Mutating a nanobody against a Pseudomonas antitoxin

The target is the Pseudomonas antitoxin Xre/MbcA/ParS-like toxin-binding domain-containing protein.

Target sequence: MPTAKVPRLTGLKKVAGKPVDLLVNGQNIGDDALLIIRLTEEGFELRDVVNMLSTSEMYLREDMVRRITGKSVRTVRRLMKEGKPVRLDPQQSVVAYQYALVLEMATRAFAGQSRAEAWMQKPSPYLSGHVPLEFIRHPLGFQMVEQYLWQIMSGVYP

Starting nanobody, numbered sequentially along the chain: QVQLQESGGGLVQPGGSLRLSCAASGGTISGSFMSWVRQAPGEGREWVSSISGITGYTFYADSVKGRFTIARDNVKNTLYLLMDSLKSDDTAVYYCAKSSYSYSEGYGIHWGQGTQVTVSS

A model of the two together, with the target as the first chain:
Amino acid sequence: MPTAKVPRLTGLKKVAGKPVDLLVNGQNIGDDALLIIRLTEEGFELRDVVNMLSTSEMYLREDMVRRITGKSVRTVRRLMKEGKPVRLDPQQSVVAYQYALVLEMATRAFAGQSRAEAWMQKPSPYLSGHVPLEFIRHPLGFQMVEQYLWQIMSGVYP
Amino acid sequence: QVQLQESGGGLVQPGGSLRLSCAASGGTISGSFMSWVRQAPGEGREWVSSISGITGYTFYADSVKGRFTIARDNVKNTLYLLMDSLKSDDTAVYYCAKSSYSYSEGYGIHWGQGTQVTVSS
């Protein structure tokens, strides 16, 4: 008998919008670092984080829900059903923001979300064989991905 | 829409120093991935340096490491490139670039008009 399925966060109402916009619940943050710091220190609401996760099937996997929220799929599902406001801590909020940004950057760099997702899920020679999806959680990994995607978007290299 | 204005270029002797400025208006640079790019006559654009919006980590092309410093002044909303130990190979038009992920500032890369740096040889 199967004892487990590959867990995914399912049963979500699809919400239209870009990852960063969904994460900040439509607030106009521009690229203002102080506002970004304030929002991450306050913590993103779990509902807004889940809306951002729903922009990509790769973010709905158990391992990705844990990386981005610090919570299991089961826990997230329970908290969403309970309906009380829940906020991520500051560290997890920064991680959520990094994932939202990279999805937007990669979508532009590769001229489509499907191509961006394909790149994010495979070992990258540019990242010494690391898988971008797993690497973005760390600040050092995030900034390496940021630089690489900028080079692709701009077409400008050393 | 974000607008970028470079300044500080000029004629300098080899071994000399310059500070380039890139003043931004219509948006903030404090959380943006910012870059300097240069283009010598008859050449393609060459990446010089970048600074991460979130982490503030700095990146340098091998050709400028140890000689150039990228810096950001969030109060003045201005990006700098401090260039030391200048060589004739550094002669180029230098461009500032800002990446935007905000609808209100316009998605994509915004470029300045460029400032000429000439190192006499």
């Amino acid at each position: 008998m199967p004892t487990a399925k590959v867990p995914r966060l399912t049963g979500l109402k699809k919400v239209a919008g870009k990852p960063v916009d969904l994460l900040v619940n439509g607030q106009n943050i521009g690229d203002d670092a102080l506002l970004i710091i304030r929002l991450t220190e306050e913590g993103f609401e779990l509902r807004d984080v889940v809306n951002m996760l729903s922009t990509s099937e790769m973010y709905l996997r158990e391992d990705m829900v844990r990386r981005i929220t610090g919570k299991s799929v089961r826990t997230v599902r329970r908290l969403m059903k309970e309906g009380k406001p829940v906020r991520l801590d500051p560290q997890q909020s920064v991680v959520a923001y990094q994932y939202a940004l990279v999805l937007e950057m990669a979508t532009r760099a590769f001229a489509g979300q499907s191509r961006a997702e394909a790149w994010m899920q495979k070992p990258s020679p540019y990242l010494s064989g690391h898988v971008p999806l797993e690497f973005i959680r760390h600040p050092l990994g995030f900034q390496m991905v940021e630089q690489y995607l900028w080079q692709i978007m701009s077409g400008v290299y050393p | 829409q974000v607008q970028l204005q470079e300044s500080g270029g000029g004629l300098v002797q080899p071994g000399g120093s310059l500070r380039l400025s890139c003043a931004a208006s219509g948006g903030t640079i404090s959380g943006s991935f910012m870059s300097w790019v240069r283009q010598a006559p008859g050449e393609g654009r060459e990446w010089v340096s970048s600074i991460s919006g979130i982490t503030g980590y700095t990146f340098y092309a091998d050709s400028v490491k140890g000689r150039f410093t990228i810096a950001r002044d969030n109060v003045k909303n201005t990006l700098y490139l401090l260039m030391d130990s200048l060589k004739s190979d550094d002669t180029a038009v230098y461009y500032c670039a800002k990446s935007s992920y905000s609808y209100s500032e316009g998605y994509g890369i915004h470029w300045g008009q460029g400032t000429q740096v000439t190192v006499s040889s």

Every structure, gain, loss and neutral result here is computed rather than measured.

Design 1. S50Y+S99L replaces two nanobody serines that hydrogen-bond to target Q147 and W150, respectively. The predicted verdict is a large loss. No reliable complex emerges, so crowding by the bigger side chains is only a guess. The starting nanobody remains the parent sequence.

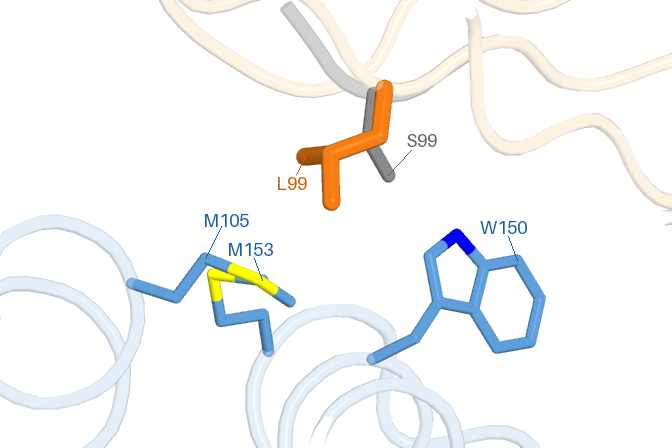
S99L near target M105, W150 and M153, with the old side chain gray, the new one orange and target residues blue. In every panel, a dashed line is a polar contact in that particular model; only those that persist from model to model count as bonds in the text.

Design 2. F33R+Y107F alters F33, which lies against target E146, Q147 and W150, and Y107, which touches target K18 and R108 and hydrogen-bonds to D21. The computed consequence for complex formation is a gain. R33 keeps its neighbors, adding a salt bridge to target E146 and a hydrogen bond to Q147, while F107 meets target E104 and R108. Arginine plausibly suits this partly acidic patch, though either mutation could be responsible. Both enter the parent sequence.

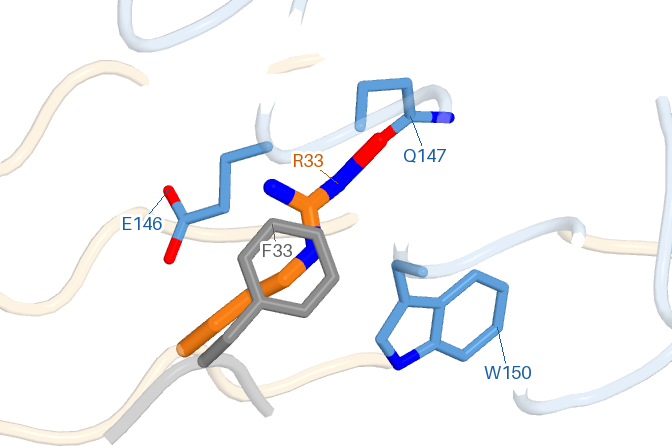
F33R beside target E146, Q147 and W150.

Design 3. G31N+S100Y+E105L changes residues that all hydrogen-bond to target D31. The set is predicted to be strongly affinity-reducing. N31 shifts to target A33, L105 reaches target R108, and Y100 merely rests against D31, probably leaving that target carboxylate short of partners.

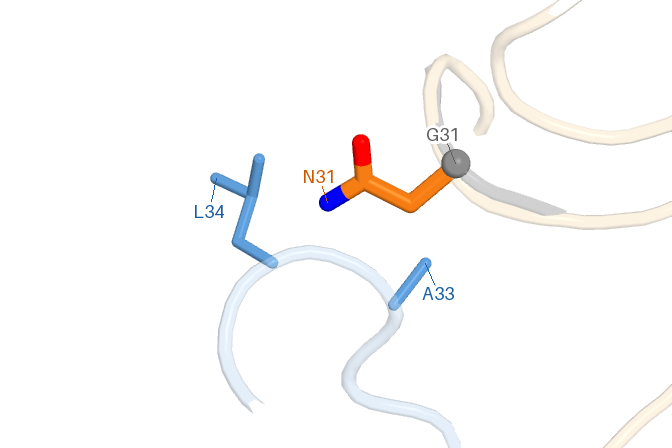
G31N near target A33 and L34, with the old binder overlaid on the new pose.

Design 4. In S30I+Y103R, the serine hydrogen-bonds to the backbone of target A33 and the tyrosine touches target K18 and E104. The modelled verdict is a loss. R103 forms a salt bridge with target D21, but I30 only grazes the target, and nearby binder T28 and G31 lose contacts. Here the new charge pair apparently cannot offset a loosened CDR1 loop.

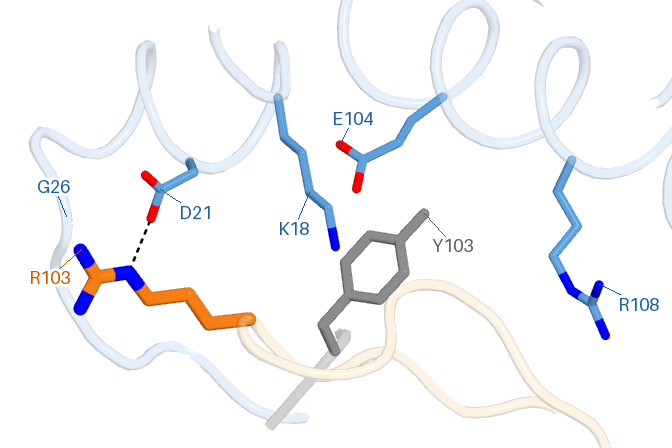
Y103R among target K18, D21, G26 and E104.

Design 5. S100T+F107V alters a hydrogen-bond partner of target D31 and a ring lying against target E104 and R108. Complex formation is predicted to suffer. V107 keeps those neighbors and adds target M105, while T100 touches target D31 without hydrogen-bonding. Either the missing bond or the missing ring could be the cost.

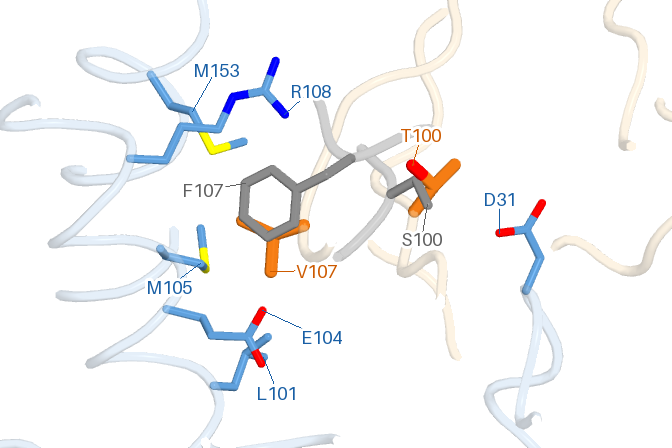
F107V+S100T with target D31, E104, M105 and R108.

Design 6. R33V+F107N+I109S shortens side chains that meet target E146, R108 and the W150/M153 patch, respectively. The combination is computed to be strongly affinity-reducing. The nanobody cannot be placed with confidence, perhaps because so much packing surface disappears at once.

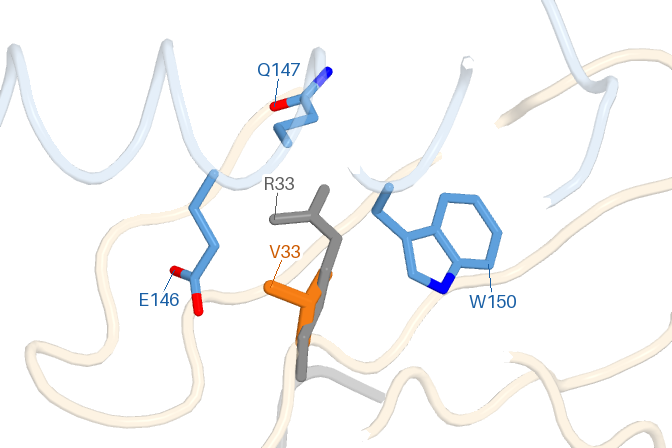
R33V near target E146, Q147 and W150.

Design 7. T28K+G31R+G108E puts charges where T28 touches target D31 and D32, G31 bonds to the target D31 backbone, and G108 brushes target R108. The predicted verdict is a large loss. K28 finds no lasting partner, R31 lies against target A33 and L34, and E108 stays marginal. Opposite charges nearby evidently do not guarantee salt bridges.

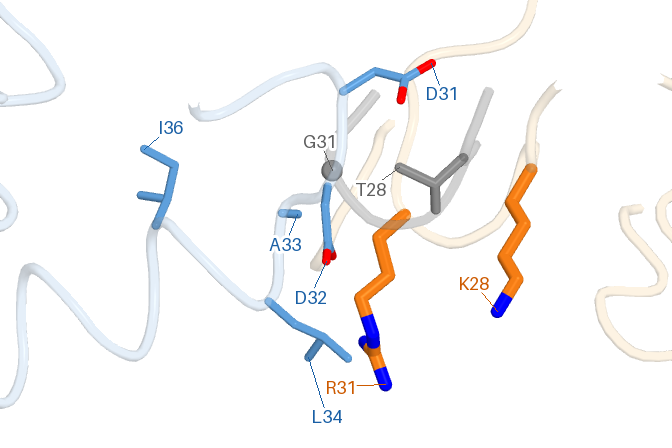
G31R+T28K with target D31, D32, A33 and L34.

Design 8. Y57I+S99A+E105D+G108S changes residues contacting, in order, target L140 and Q143, W150, G30 and D31, and faintly R108. The modelled effect on complex formation is a large loss. I57 gives up target L140, while A99 and D105 lack the hydrogen bonds to target W150 and D31. These scattered losses may add up.

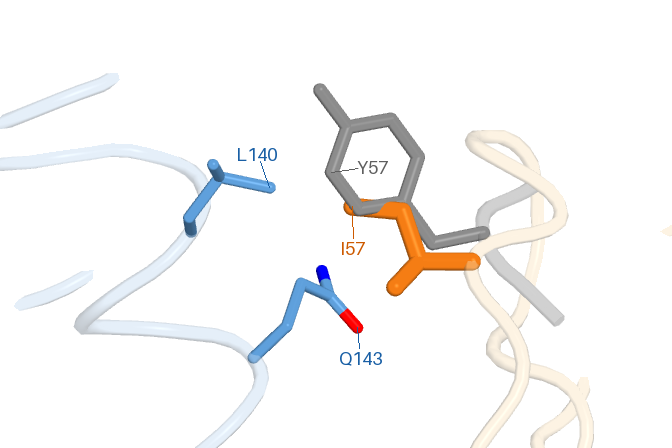
Y57I beside target L140 and Q143.

Design 9. S52D+I54Y+S100R replaces serines bonded to target Q143 and D31, and an isoleucine nestled against target Y97, L101 and F142. The prediction is strongly affinity-reducing. R100 gains a salt bridge to target D31, but Y54 moves to target A33 and I37, and D52 sits near target E146. Repulsion between those last two acids may contribute.

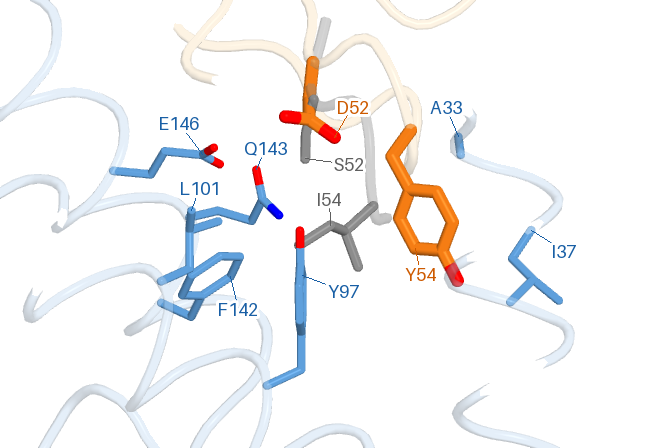
I54Y+S52D among target A33, I37, Y97, Q143 and E146.

Design 10. In S35M+S102R+G108K+I109L, the serines touch target W150 and G30, the glycine skims R108, and the isoleucine covers W150, M153 and S154. The computed verdict is a large loss. M35 trades target W150 for S154, L109 loses target M153, and the new cations hardly engage. The fit around target W150 may depend on shape as well as hydrophobicity.

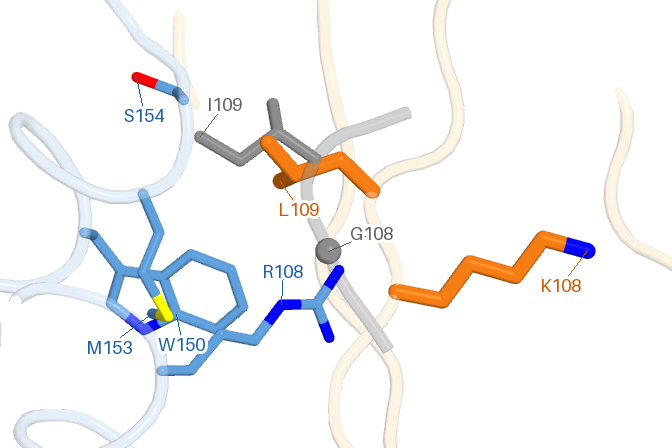
I109L+G108K with target R108, W150, M153 and S154.

Design 11. S30G+Y57F+S100Y+G108K alters serines bonded to target A33 and D31, a tyrosine against target L140 and Q143, and the glycine near target R108. Complex formation is expected to weaken. G30 and K108 hold no stable contact, F57 keeps only target L140, and Y100 leans on target D31. Lost hydrogen bonds are a plausible cause.

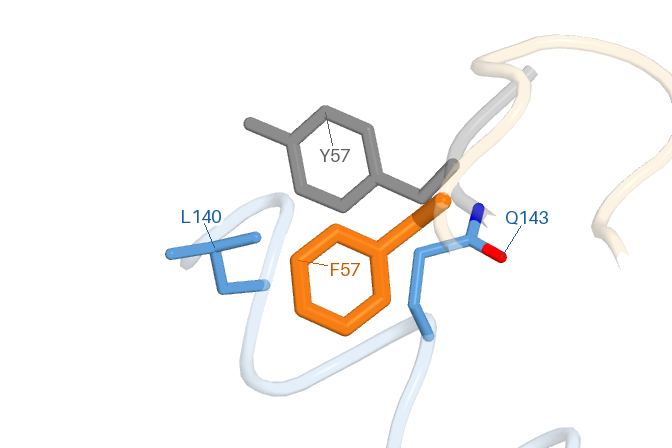
Y57F beside target L140 and Q143.

Design 12. R33L+I54F+T55G+Y57I changes the arginine paired with target E146, the isoleucine against target Y97, L101 and F142, and neighbors of target Q143. The set is predicted to be roughly affinity-neutral, and the parent sequence stays unchanged. L33 still touches target E146 and W150, while F54 meets target I36 and Y97 and bonds through its backbone to Q143. The salt bridge seems dispensable here, possibly because other contacts compensate.

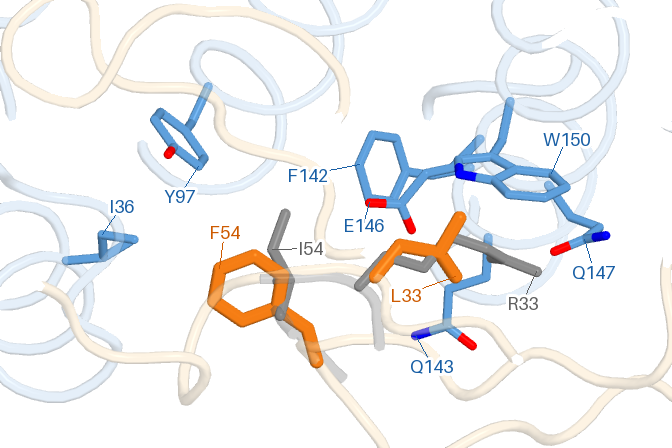
R33L+I54F among target I36, Y97, Q143, E146 and W150.

Design 13. S52Q+S99M+I109F enlarges serines bonded to target Q143 and W150, and the isoleucine over target W150, M153 and S154. The predicted verdict is a loss. Q52 bonds to target E146, M99 contacts target M105, W150 and M153, and F109 keeps its neighbors. These contacts do not explain the result, although elsewhere binder S100 loses its bond to target D31.

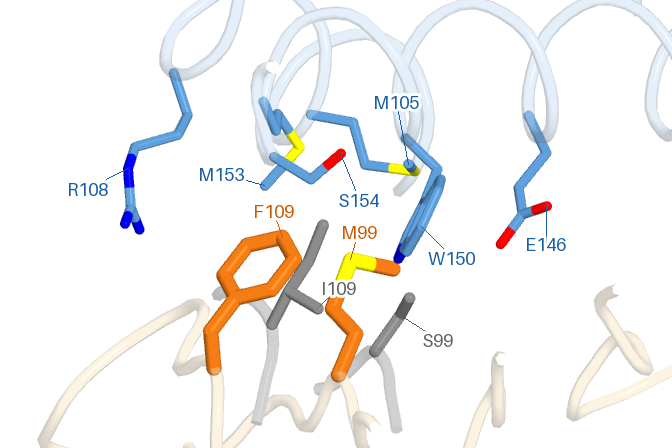
I109F+S99M with target M105, W150, M153 and S154.

Design 14. S30I+I54F+S99L+Y103R replaces serines bonded to target A33 and W150, the isoleucine by target Y97, and the tyrosine against target K18 and E104. The computed consequence for complex formation is a gain. I30 only brushes target A33, F54 meets target I37, L99 fits against target M105, E146 and W150, and R103 pairs with target D21. Since S30I+Y103R alone loses ground, I54F+S99L makes the difference, probably through hydrophobic packing. That also casts suspicion on S50Y in design 1. All four mutations join the parent sequence.

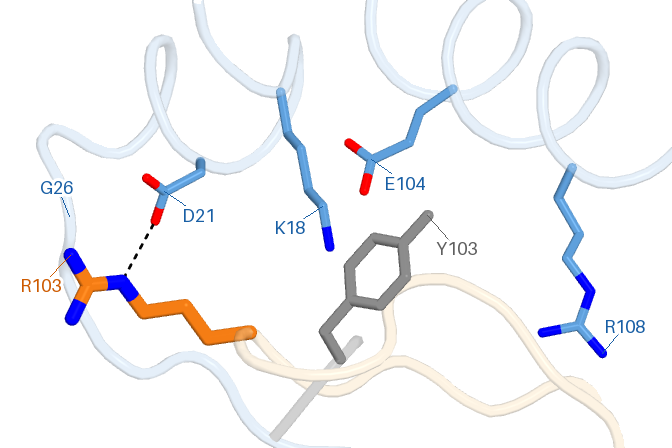
Y103R among target K18, D21, G26 and E104.

Design 15. T55G+S104D+E105D changes residues in only glancing contact: T55 with target Q143, S104 with target K18, and E105 with target K18 and R108. The set is predicted to be affinity-enhancing. The D104 backbone bonds to target K18, G55 has no lasting partner, and D105 stays peripheral. Extra negative charge near basic target residues may help, though the contacts explain little. All three carry forward.

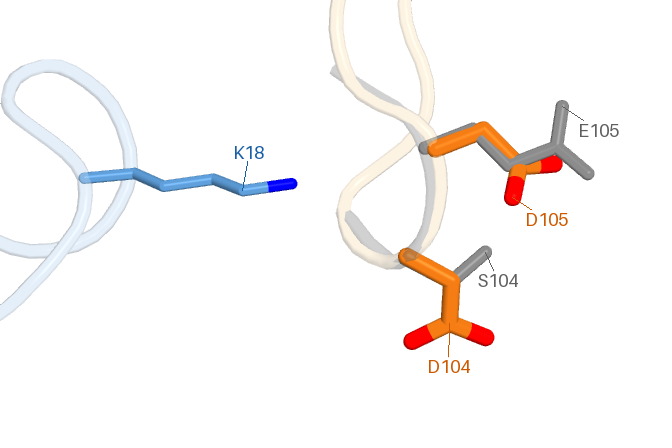
E105D+S104D near target K18.

Design 16. F59P+R103Y+D104W+G108Y alters a ring against target Q143, M144 and Q147, the partners of target D21 and K18, and a glycine skimming target R108 and M153. The modelled verdict is a loss. P59 keeps only target Q147, Y103 cannot form the salt bridge, and W104 and Y108 hardly engage. Reduced packing and charge pairing probably both matter.

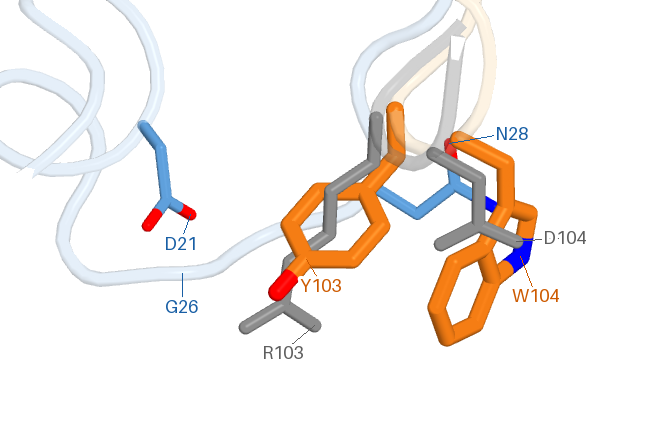
R103Y+D104W with target D21, G26 and N28.

Design 15 is the best overall and is predicted to bind far better than the start. It carries S30I+F33R+I54F+T55G+S99L+Y103R+S104D+E105D+Y107F.

Final sequence: QVQLQESGGGLVQPGGSLRLSCAASGGTIIGSRMSWVRQAPGEGREWVSSISGFGGYTFYADSVKGRFTIARDNVKNTLYLLMDSLKSDDTAVYYCAKLSYSRDDGFGIHWGQGTQVTVSS

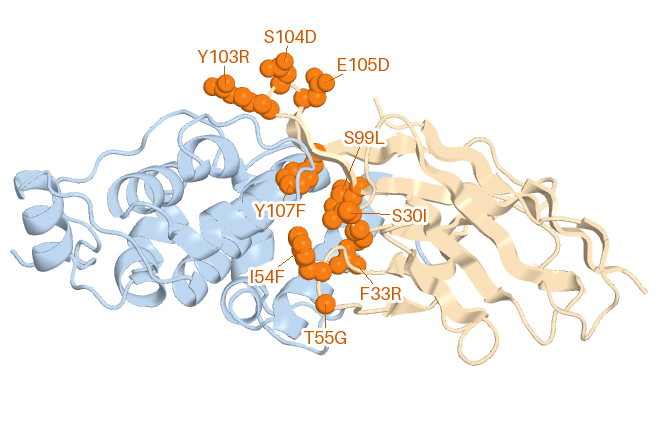
The final complex, with the target pale blue, the binder pale orange and mutated side chains as orange spheres.

The predictions favor a largely hydrophobic center around target W150, M105 and M153, supplied by binder V37, W47, L99, F107 and I109. Aromatic binder residues extend it, with F54 on target A33 and I37, and Y57 and F59 along target L140 to Q147. Around this center they favor complementary charge: binder R33, K98 and R103 pair with target E146, D31 and D21, while acidic D104 sits near target K18.

They disfavor an acid at binder position 52, bulk at 35 or 50, and replacement of binder G31, S100, G108 or I109. Because every mutation is tested alongside others, each of these preferences remains an inference.